Scientist: This site on the NADAR domain-containing protein mixes flexible, positively charged lysines and arginines with aromatic rings and small nonpolar side chains. How does an antibody pair with those charges, which are costly to take out of water, while also covering the greasy surface?

The target is: MIKFSRSNEKYGCFSNFYPCSVEYGGIVYPNSECAWQSLKTLDMEKRKKFATYKAAGAKKMGRRVELRSDWEEVKYQLMVNVCYAKFSQNKELKSILQATGEEELIENTTAWHDNVWGNCECERCKETEGKNLLGKALMEVRSKLK

The starting Fv is: VH: EVKLEESGGGLVQPGGSMKLSCAASGFDFSDLSMDWVRQSPEKGLEWVAEIDIPDDGPAIHYAESVKGRFTVSRDDSKSSVYLQMNSLRAEDTGIYYCSGQSLLYWGQGTLVTVSA VL: QVVLTQSPGIMSASPGEKVTITCSASSSVSLMYWFQQKPGTSPKLWIYSTRNLASGVPARFRGSGSGTSYSLTISRMEAEDAATYYCQQSFGGISTFGGGTKLEIK

Backbone model:
Amino acid sequence: MIKFSRSNEKYGCFSNFYPCSVEYGGIVYPNSECAWQSLKTLDMEKRKKFATYKAAGAKKMGRRVELRSDWEEVKYQLMVNVCYAKFSQNKELKSILQATGEEELIENTTAWHDNVWGNCECERCKETEGKNLLGKALMEVRSKLK
Amino acid sequence: EVKLEESGGGLVQPGGSMKLSCAASGFDFSDLSMDWVRQSPEKGLEWVAEIDIPDDGPAIHYAESVKGRFTVSRDDSKSSVYLQMNSLRAEDTGIYYCSGQSLLYWGQGTLVTVSA
Amino acid sequence: QVVLTQSPGIMSASPGEKVTITCSASSSVSLMYWFQQKPGTSPKLWIYSTRNLASGVPARFRGSGSGTSYSLTISRMEAEDAATYYCQQSFGGISTFGGGTKLEIK
Repeated sequence: MIKFSRSNEKYGCFSNFYPCSVEYGGIVYPNSECAWQSLKTLDMEKRKKFATYKAAGAKKMGRRVELRSDWEEVKYQLMVNVCYAKFSQNKELKSILQATGEEELIENTTAWHDNVWGNCECERCKETEGKNLLGKALMEVRSKLK
Repeated sequence: EVKLEESGGGLVQPGGSMKLSCAASGFDFSDLSMDWVRQSPEKGLEWVAEIDIPDDGPAIHYAESVKGRFTVSRDDSKSSVYLQMNSLRAEDTGIYYCSGQSLLYWGQGTLVTVSA
Repeated sequence: QVVLTQSPGIMSASPGEKVTITCSASSSVSLMYWFQQKPGTSPKLWIYSTRNLASGVPARFRGSGSGTSYSLTISRMEAEDAATYYCQQSFGGISTFGGGTKLEIK
């Protein structure tokens, strides 16, 4: 089992905040957070604007964007798609992900209490196991990489 | 439209201190990462410091040449970013630009001259 | 700290000529940014995230590269393209600029 966060020396690159080139839908993003948050809208000009934010700014802007009507239905698959782009396009990151073999990957979200995309271990959040959707998306991507 | 306006530059002696200000308008300042960049004929463009938006703690970074002497800060309620410059040296002379959103927005710059 | 080396330092080009400016990094970076600056003005973001053209940038401009080697290309030089171009990177949160390339029209 590998628990990761953006500050982890070896596995910090699994975080959507990790700075790396991610090309998706004809736009080059500075990290997978910018890419994923941009997919909340179908407007290509607004998507391009997300590529000018840092990850924290993209996350904040993503909370205010007018959501596409199907967002809740597609958001997980879009995370898988964005992560696939990230790890297939960045050879060093691909190697790190593949080297985790069959280990369970869990995003530690204790710092911001997100039990949807990760698992929060604080005393209050601990009562409900986190869904770990980012970890699941990464493991799905790992199984698909050549 | 986003506007950035620097102020506080001027003449200062070596070893002195100066505080630069940058006022932003025309956008939600709390969404912007902010940078200070300086320019001189000898060195061209030189990045000085970055302060990102608060998230799980501020992400503040400094160029090695200014680390320990300069402090960047922000006040979101005033839509402003600041650069406190201490122990100034002649090589700190230049035009200081405030820049935002991964260097997308730029002010007009304020001149800092460090000379005896 | 990543050192960016631009080549050439100064160049001239005739109208219609293809122009290529290079930026070499001392270690691998993930993305490259390009700025245009004309005398008496602030730098303008020209190309971001290696290949994206900033708003208002003519389609004759192209950014490319990866790892340690990046370039800015103008397919057909125009008089208005005369300016100084800087590359910039921020991998690891520490930004650095190249020394600049002054592009002149013949």

Colleague: We can compare each mutant with the current lead, beginning with that Fv. All the structures and binding effects here come from computation rather than measurement. Antibody residues are marked heavy or light, and numbering runs sequentially along each chain.

Scientist: What happens with heavy D55M in CDR-H2 plus light Y48W in the framework?

Colleague: Predicted binding is much weaker. Heavy Asp55 forms a salt bridge with target Arg6, which methionine replaces with a backbone hydrogen bond. Light Tyr48 rests against target Ala51 and Thr52, whereas tryptophan keeps only Ala51. Light Asn52 also loses its hydrogen bond to the target Val28 backbone. Neither swap can be blamed alone.

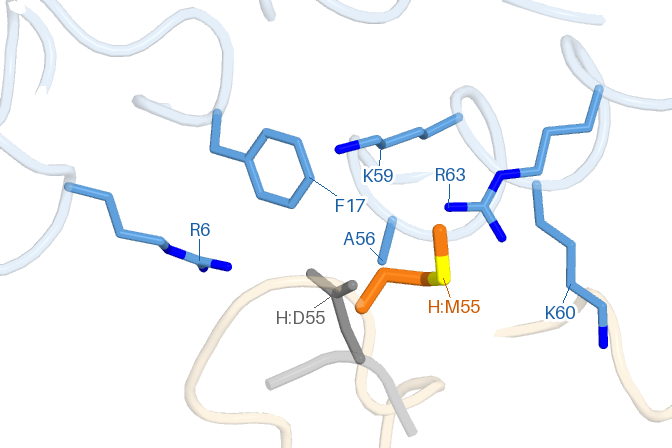
Heavy D55M is shown near target Arg6, Ala56 and Lys59, with the old side chain gray, the new one orange and target residues blue. Here and below, any dashes link polar atoms that lie close in one sampled model; the description keeps to bonds found in a majority of the models.

Scientist: How about heavy L104I in CDR-H3 with light N52Q in CDR-L2?

Colleague: That mutant comes out far behind in the prediction. The new side chains still touch target Thr52 and Val28, respectively, but the longer glutamine lacks asparagine's hydrogen bond to the Val28 backbone. Heavy Ser102 also loses its bond to the target Thr52 backbone. Such bonds need precise geometry, which even conservative swaps may disturb.

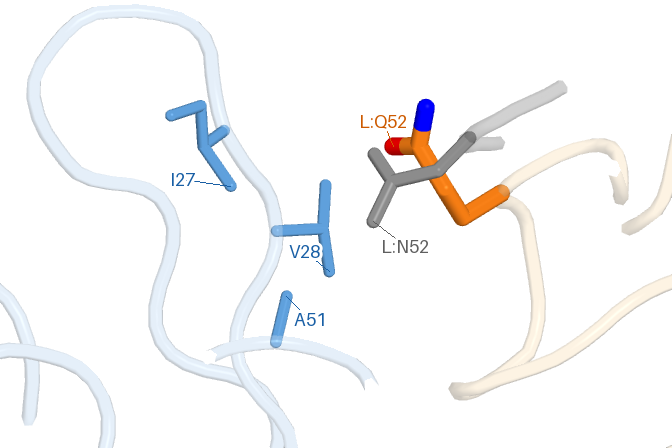
Light N52Q is shown with target Ile27, Val28 and Ala51.

Scientist: And light R51Y, also in CDR-L2?

Colleague: It brings a large predicted loss. Light Arg51 lies against target Val28 and forms a salt bridge with target Glu23. Tyrosine preserves the nonpolar contact but has no positive charge, so the missing ion pair is the likely cause.

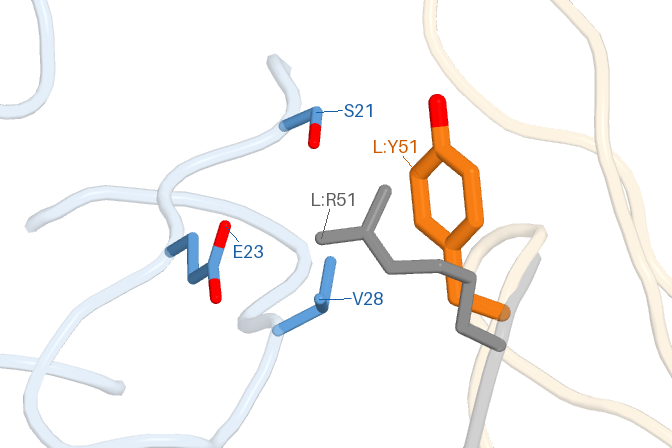
Light R51Y appears beside target Ser21, Glu23 and Val28.

Scientist: What does light Y48K do?

Colleague: The modelled interface deteriorates sharply. The swap replaces the ring covering target Ala51 and Thr52 with a flexible, charged chain. That may suit this lysine-rich region poorly, but the mutant cannot be placed reliably on the target, so its contacts are unknown.

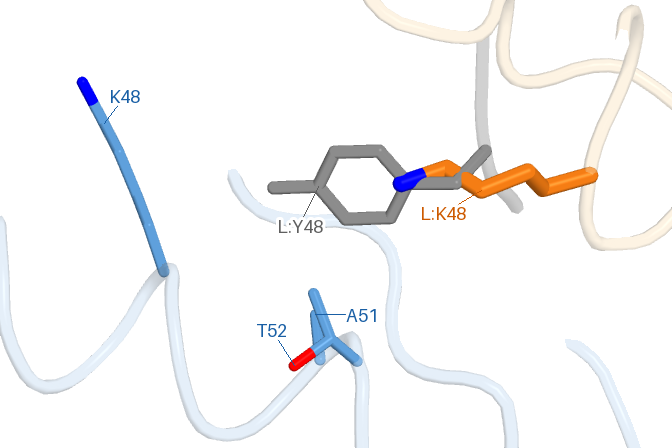
Light Y48K is drawn with target Lys48, Ala51 and Thr52.

Scientist: What about heavy D55F?

Colleague: Predicted binding is essentially unchanged, and the current lead stays. Aspartate's salt bridge to target Arg6 and contact with Ala56 give way to a ring lying against target Phe17, Lys59 and Trp112. The new packing plausibly makes up for the lost charge pair.

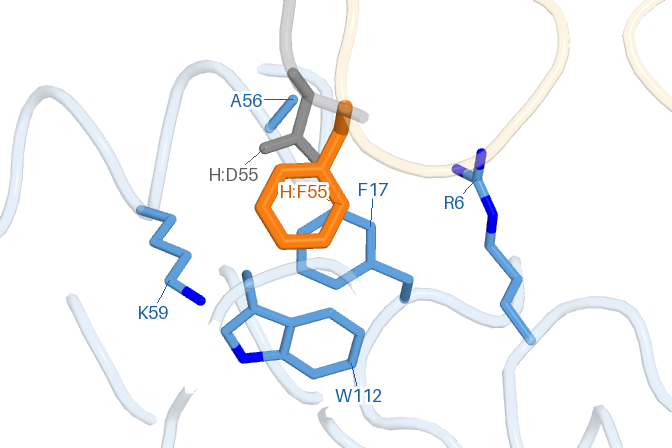
Heavy D55F is shown among target Arg6, Phe17, Lys59 and Trp112.

Scientist: How does heavy L104P fare?

Colleague: It is computed to be strongly unfavorable. Leucine touches target Thr52, while proline makes no lasting contact, and the bridge from heavy Asp55 to target Arg6 disappears too. Proline restricts the backbone, so it may reshape CDR-H3 as well as remove a contact.

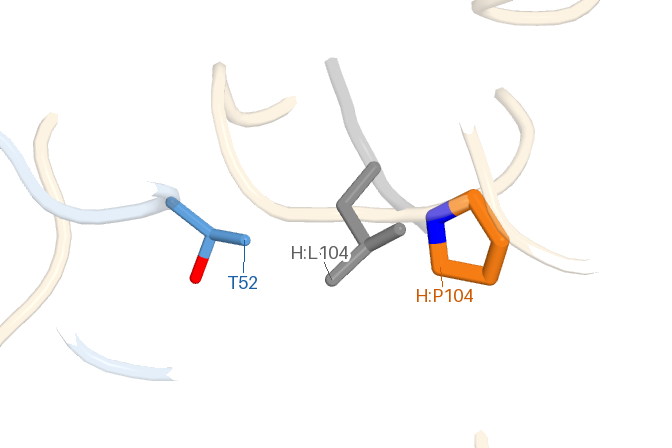
Heavy L104P appears with target Thr52.

Scientist: And heavy Q101A, in the same loop?

Colleague: Predicted binding is far weaker. Glutamine reaches across target Thr52 and Tyr53, but alanine only grazes Thr52, and heavy Leu104 loses that residue as well. A new contact between heavy Asp31 and target Met61 apparently cannot compensate for the lost reach.

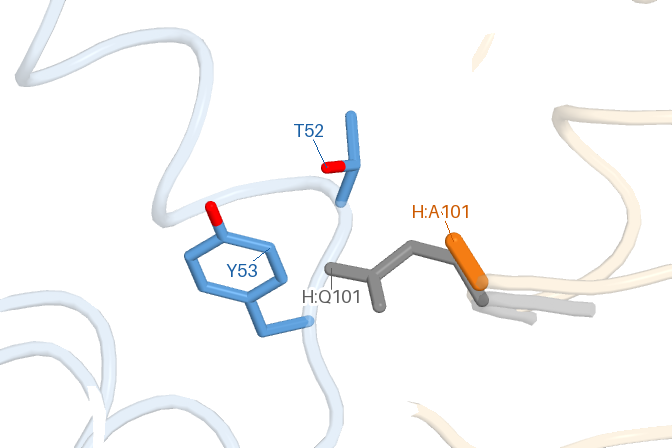
Heavy Q101A is shown beside target Thr52 and Tyr53.

Scientist: Suppose heavy D52K, in CDR-H2, comes with light Y48I?

Colleague: The pair comes out behind in the prediction. Heavy Lys52 lies against target Lys54, which the aspartate hardly reaches, bringing like charges together. Light Ile48 keeps target Thr52 but gives up Ala51. Heavy Ser30 also loses its backbone hydrogen bond to target Lys60, and heavy Asp55 its bridge to target Arg6. Either swap could be responsible.

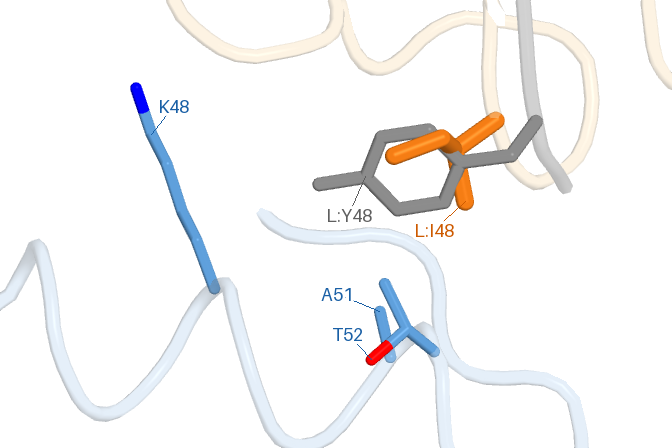
Light Y48I is drawn near target Lys48, Ala51 and Thr52.

Scientist: And heavy D52G with light Y48R?

Colleague: That is a large predicted loss. Glycine gives up the faint contact with target Lys54, and arginine touches target Thr52 without covering Ala51. Heavy Gln101 and Ser102 lose their hold on Thr52, while heavy Asp55 switches from target Arg6 to Lys60 and Arg63. This suggests a shifted interface that new salt bridges do not rescue.

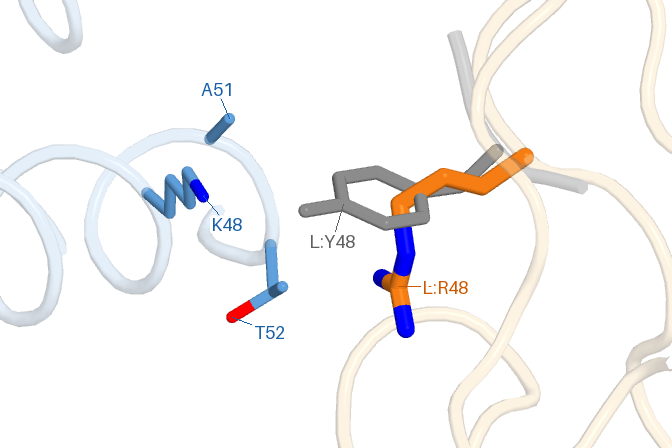
Light Y48R appears with target Lys48, Ala51 and Thr52.

Scientist: What comes of light G92F in CDR-L3?

Colleague: The modelled interface improves, and this mutant becomes the current lead. Glycine has no persistent contact, whereas phenylalanine settles against target Tyr18 and Pro19. Neighboring light Phe91 now meets Pro19 too. Aromatic faces fit well against tyrosine and proline rings, so the gain probably comes from covering this target loop.

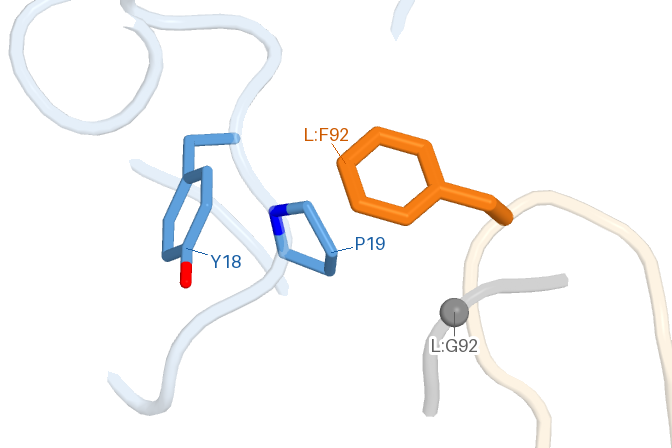
Light G92F is shown with target Tyr18 and Pro19.

Scientist: How about light Y33M in CDR-L1 with light S49E in CDR-L2?

Colleague: Together they are computed to be highly unfavorable. Methionine loses tyrosine's glancing contact with target Pro30. Glutamate touches target Val28 and Pro30 but lacks the hydrogen bond that serine makes to the Val28 backbone in the current lead. Light Arg51 and Asn52 also stop resting on Val28. Crowding along this strand is possible, though the swaps' effects cannot be separated.

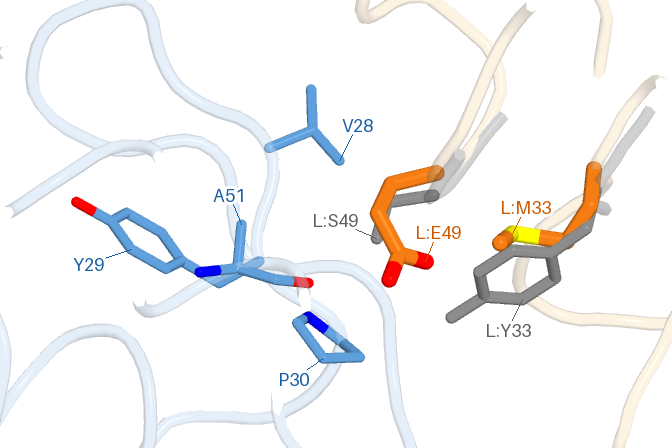
Light S49E and Y33M are drawn with target Val28, Tyr29 and Pro30.

Scientist: What does heavy Q101D give?

Colleague: Predicted binding is weaker. Aspartate keeps the contact with target Tyr53 and gains a salt bridge to target Lys49, but drops the hydrogen bond that glutamine makes to target Thr52 in the current lead. Heavy Leu104 loses Thr52 too. As with alanine, the side chain seems too short to support these contacts.

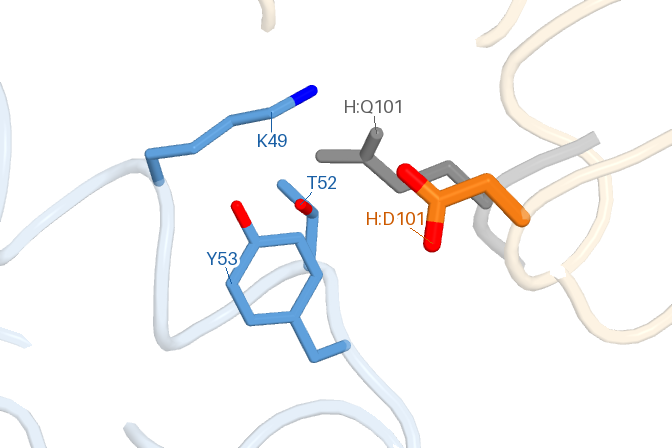
Heavy Q101D appears among target Lys49, Thr52 and Tyr53.

Scientist: And heavy S33D in CDR-H1 with light S90N in CDR-L3?

Colleague: This mutant comes out ahead in the prediction, so both swaps join the current lead. Heavy Asp33 lies against target Lys54, as the serine does, but adds a negative charge there. Light Asn90 just brushes the same lysine, where serine has no consistent contact. Charge attraction is a reasonable explanation, although neither swap is seen alone.

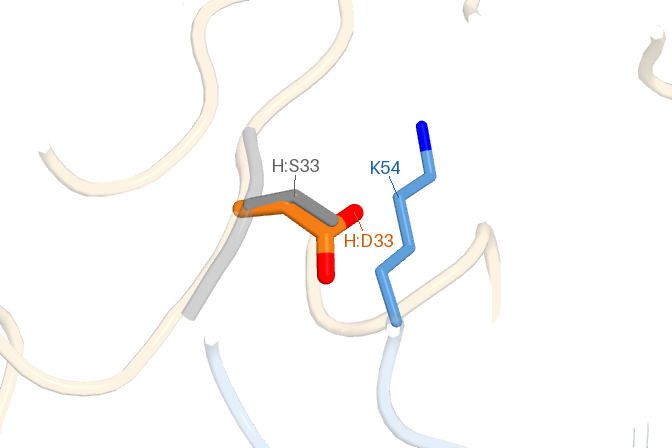
Heavy S33D is shown beside target Lys54.

Scientist: What happens with heavy D55V?

Colleague: The modelled interface deteriorates. Valine touches target Ala56 and Lys59 but gives up the salt bridge to target Arg6, while heavy Asp56 picks up a bridge to Lys59. Unlike phenylalanine, valine does not reach target Phe17 or Trp112, so it may bury too little surface to offset the lost charge.

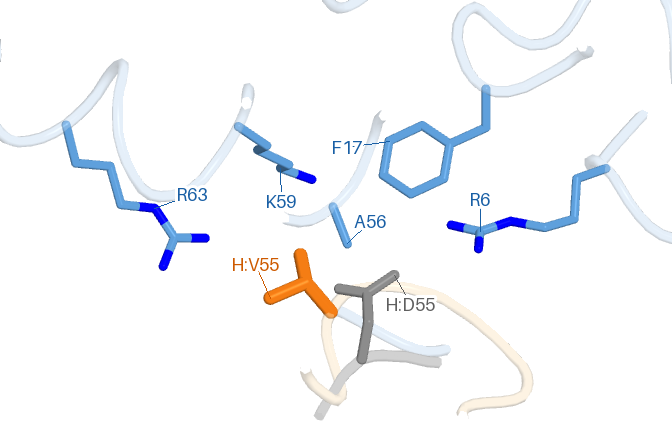
Heavy D55V is drawn with target Arg6, Phe17, Ala56 and Lys59.

Scientist: How does light L31V in CDR-L1 fare?

Colleague: It is a predicted gain and is carried into the current lead. Valine keeps leucine's contacts with target Ser21 and Pro30. Light Ser30 trades a hydrogen bond to the target Pro19 backbone for packing against that residue, and heavy Asp35 gains a salt bridge to target Lys54. The smaller side chain may let the Fv settle differently, but its own contacts do not explain the result.

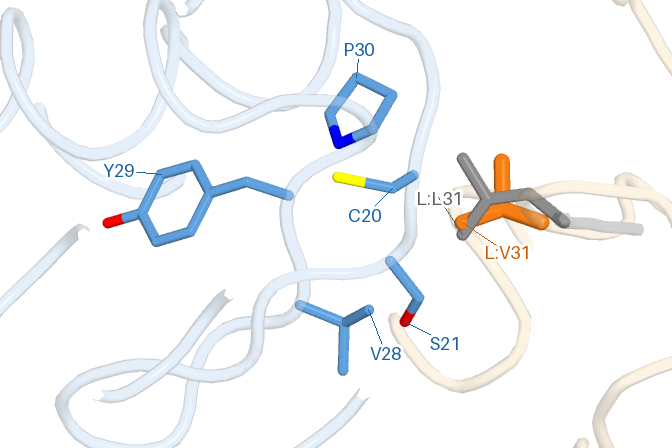
Light L31V appears near target Ser21, Val28 and Pro30.

Scientist: And heavy G57P in CDR-H2?

Colleague: The prediction is about level, so the current lead keeps glycine. Its marginal contact with target Arg6 vanishes with proline, and heavy Asp55 lets go of target Arg6 and Ala56. The contacts leave it unclear why this costs so little.

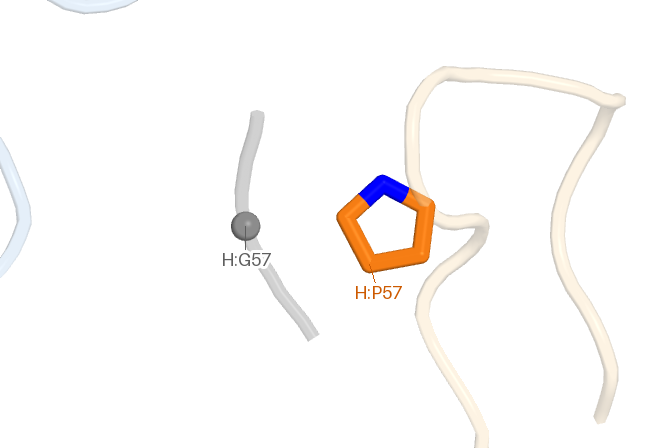
Heavy G57P is shown with the old binder laid onto the new pose and no target residue close enough to draw.

Scientist: Which design is best overall, then?

Colleague: The one combining heavy S33D with light L31V, S90N and G92F. It comes out far ahead of the start in the prediction, and its interface is modelled with confidence.

Its sequence is: VH: EVKLEESGGGLVQPGGSMKLSCAASGFDFSDLDMDWVRQSPEKGLEWVAEIDIPDDGPAIHYAESVKGRFTVSRDDSKSSVYLQMNSLRAEDTGIYYCSGQSLLYWGQGTLVTVSA VL: QVVLTQSPGIMSASPGEKVTITCSASSSVSVMYWFQQKPGTSPKLWIYSTRNLASGVPARFRGSGSGTSYSLTISRMEAEDAATYYCQQNFFGISTFGGGTKLEIK

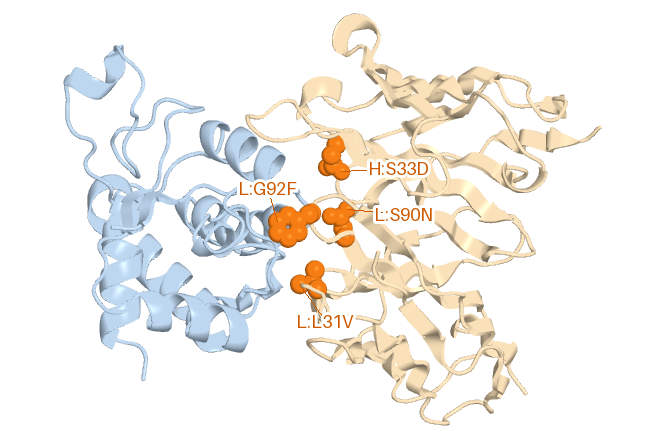
The whole final complex is shown with the target pale blue, the binder pale orange and the side chains that differ from the start as orange spheres.

Scientist: So what does this target want from a binder?

Colleague: The predictions favor acidic heavy-chain residues facing its basic patch. In the final model, heavy Asp33, Asp35 and Glu50 surround target Lys54, heavy Asp31 pairs with target Lys60 and Arg64, and heavy Asp55 with target Arg6 and Lys59. At heavy position 55, phenylalanine is tolerated but valine is disfavored.

On the light chain, they favor an aromatic Phe92 over target Tyr18 and Pro19, a compact Val31 against target Ser21 and Pro30, and a positive Arg51 opposite target Glu23. Around target Ala51, Thr52 and Tyr53, they favor keeping the ring of light Tyr48 and the long polar side chain of heavy Gln101. Light Asn52 and heavy Ser102 supply hydrogen bonds to the target backbone that appear worth preserving.

The predictions argue against shortening heavy Gln101, putting proline at heavy position 104 or removing the charge of light Arg51. Every mutant that replaces light Tyr48 also falls behind, though only lysine is seen alone. An added salt bridge does not assure a predicted gain when it comes at the expense of the close fit around target Thr52.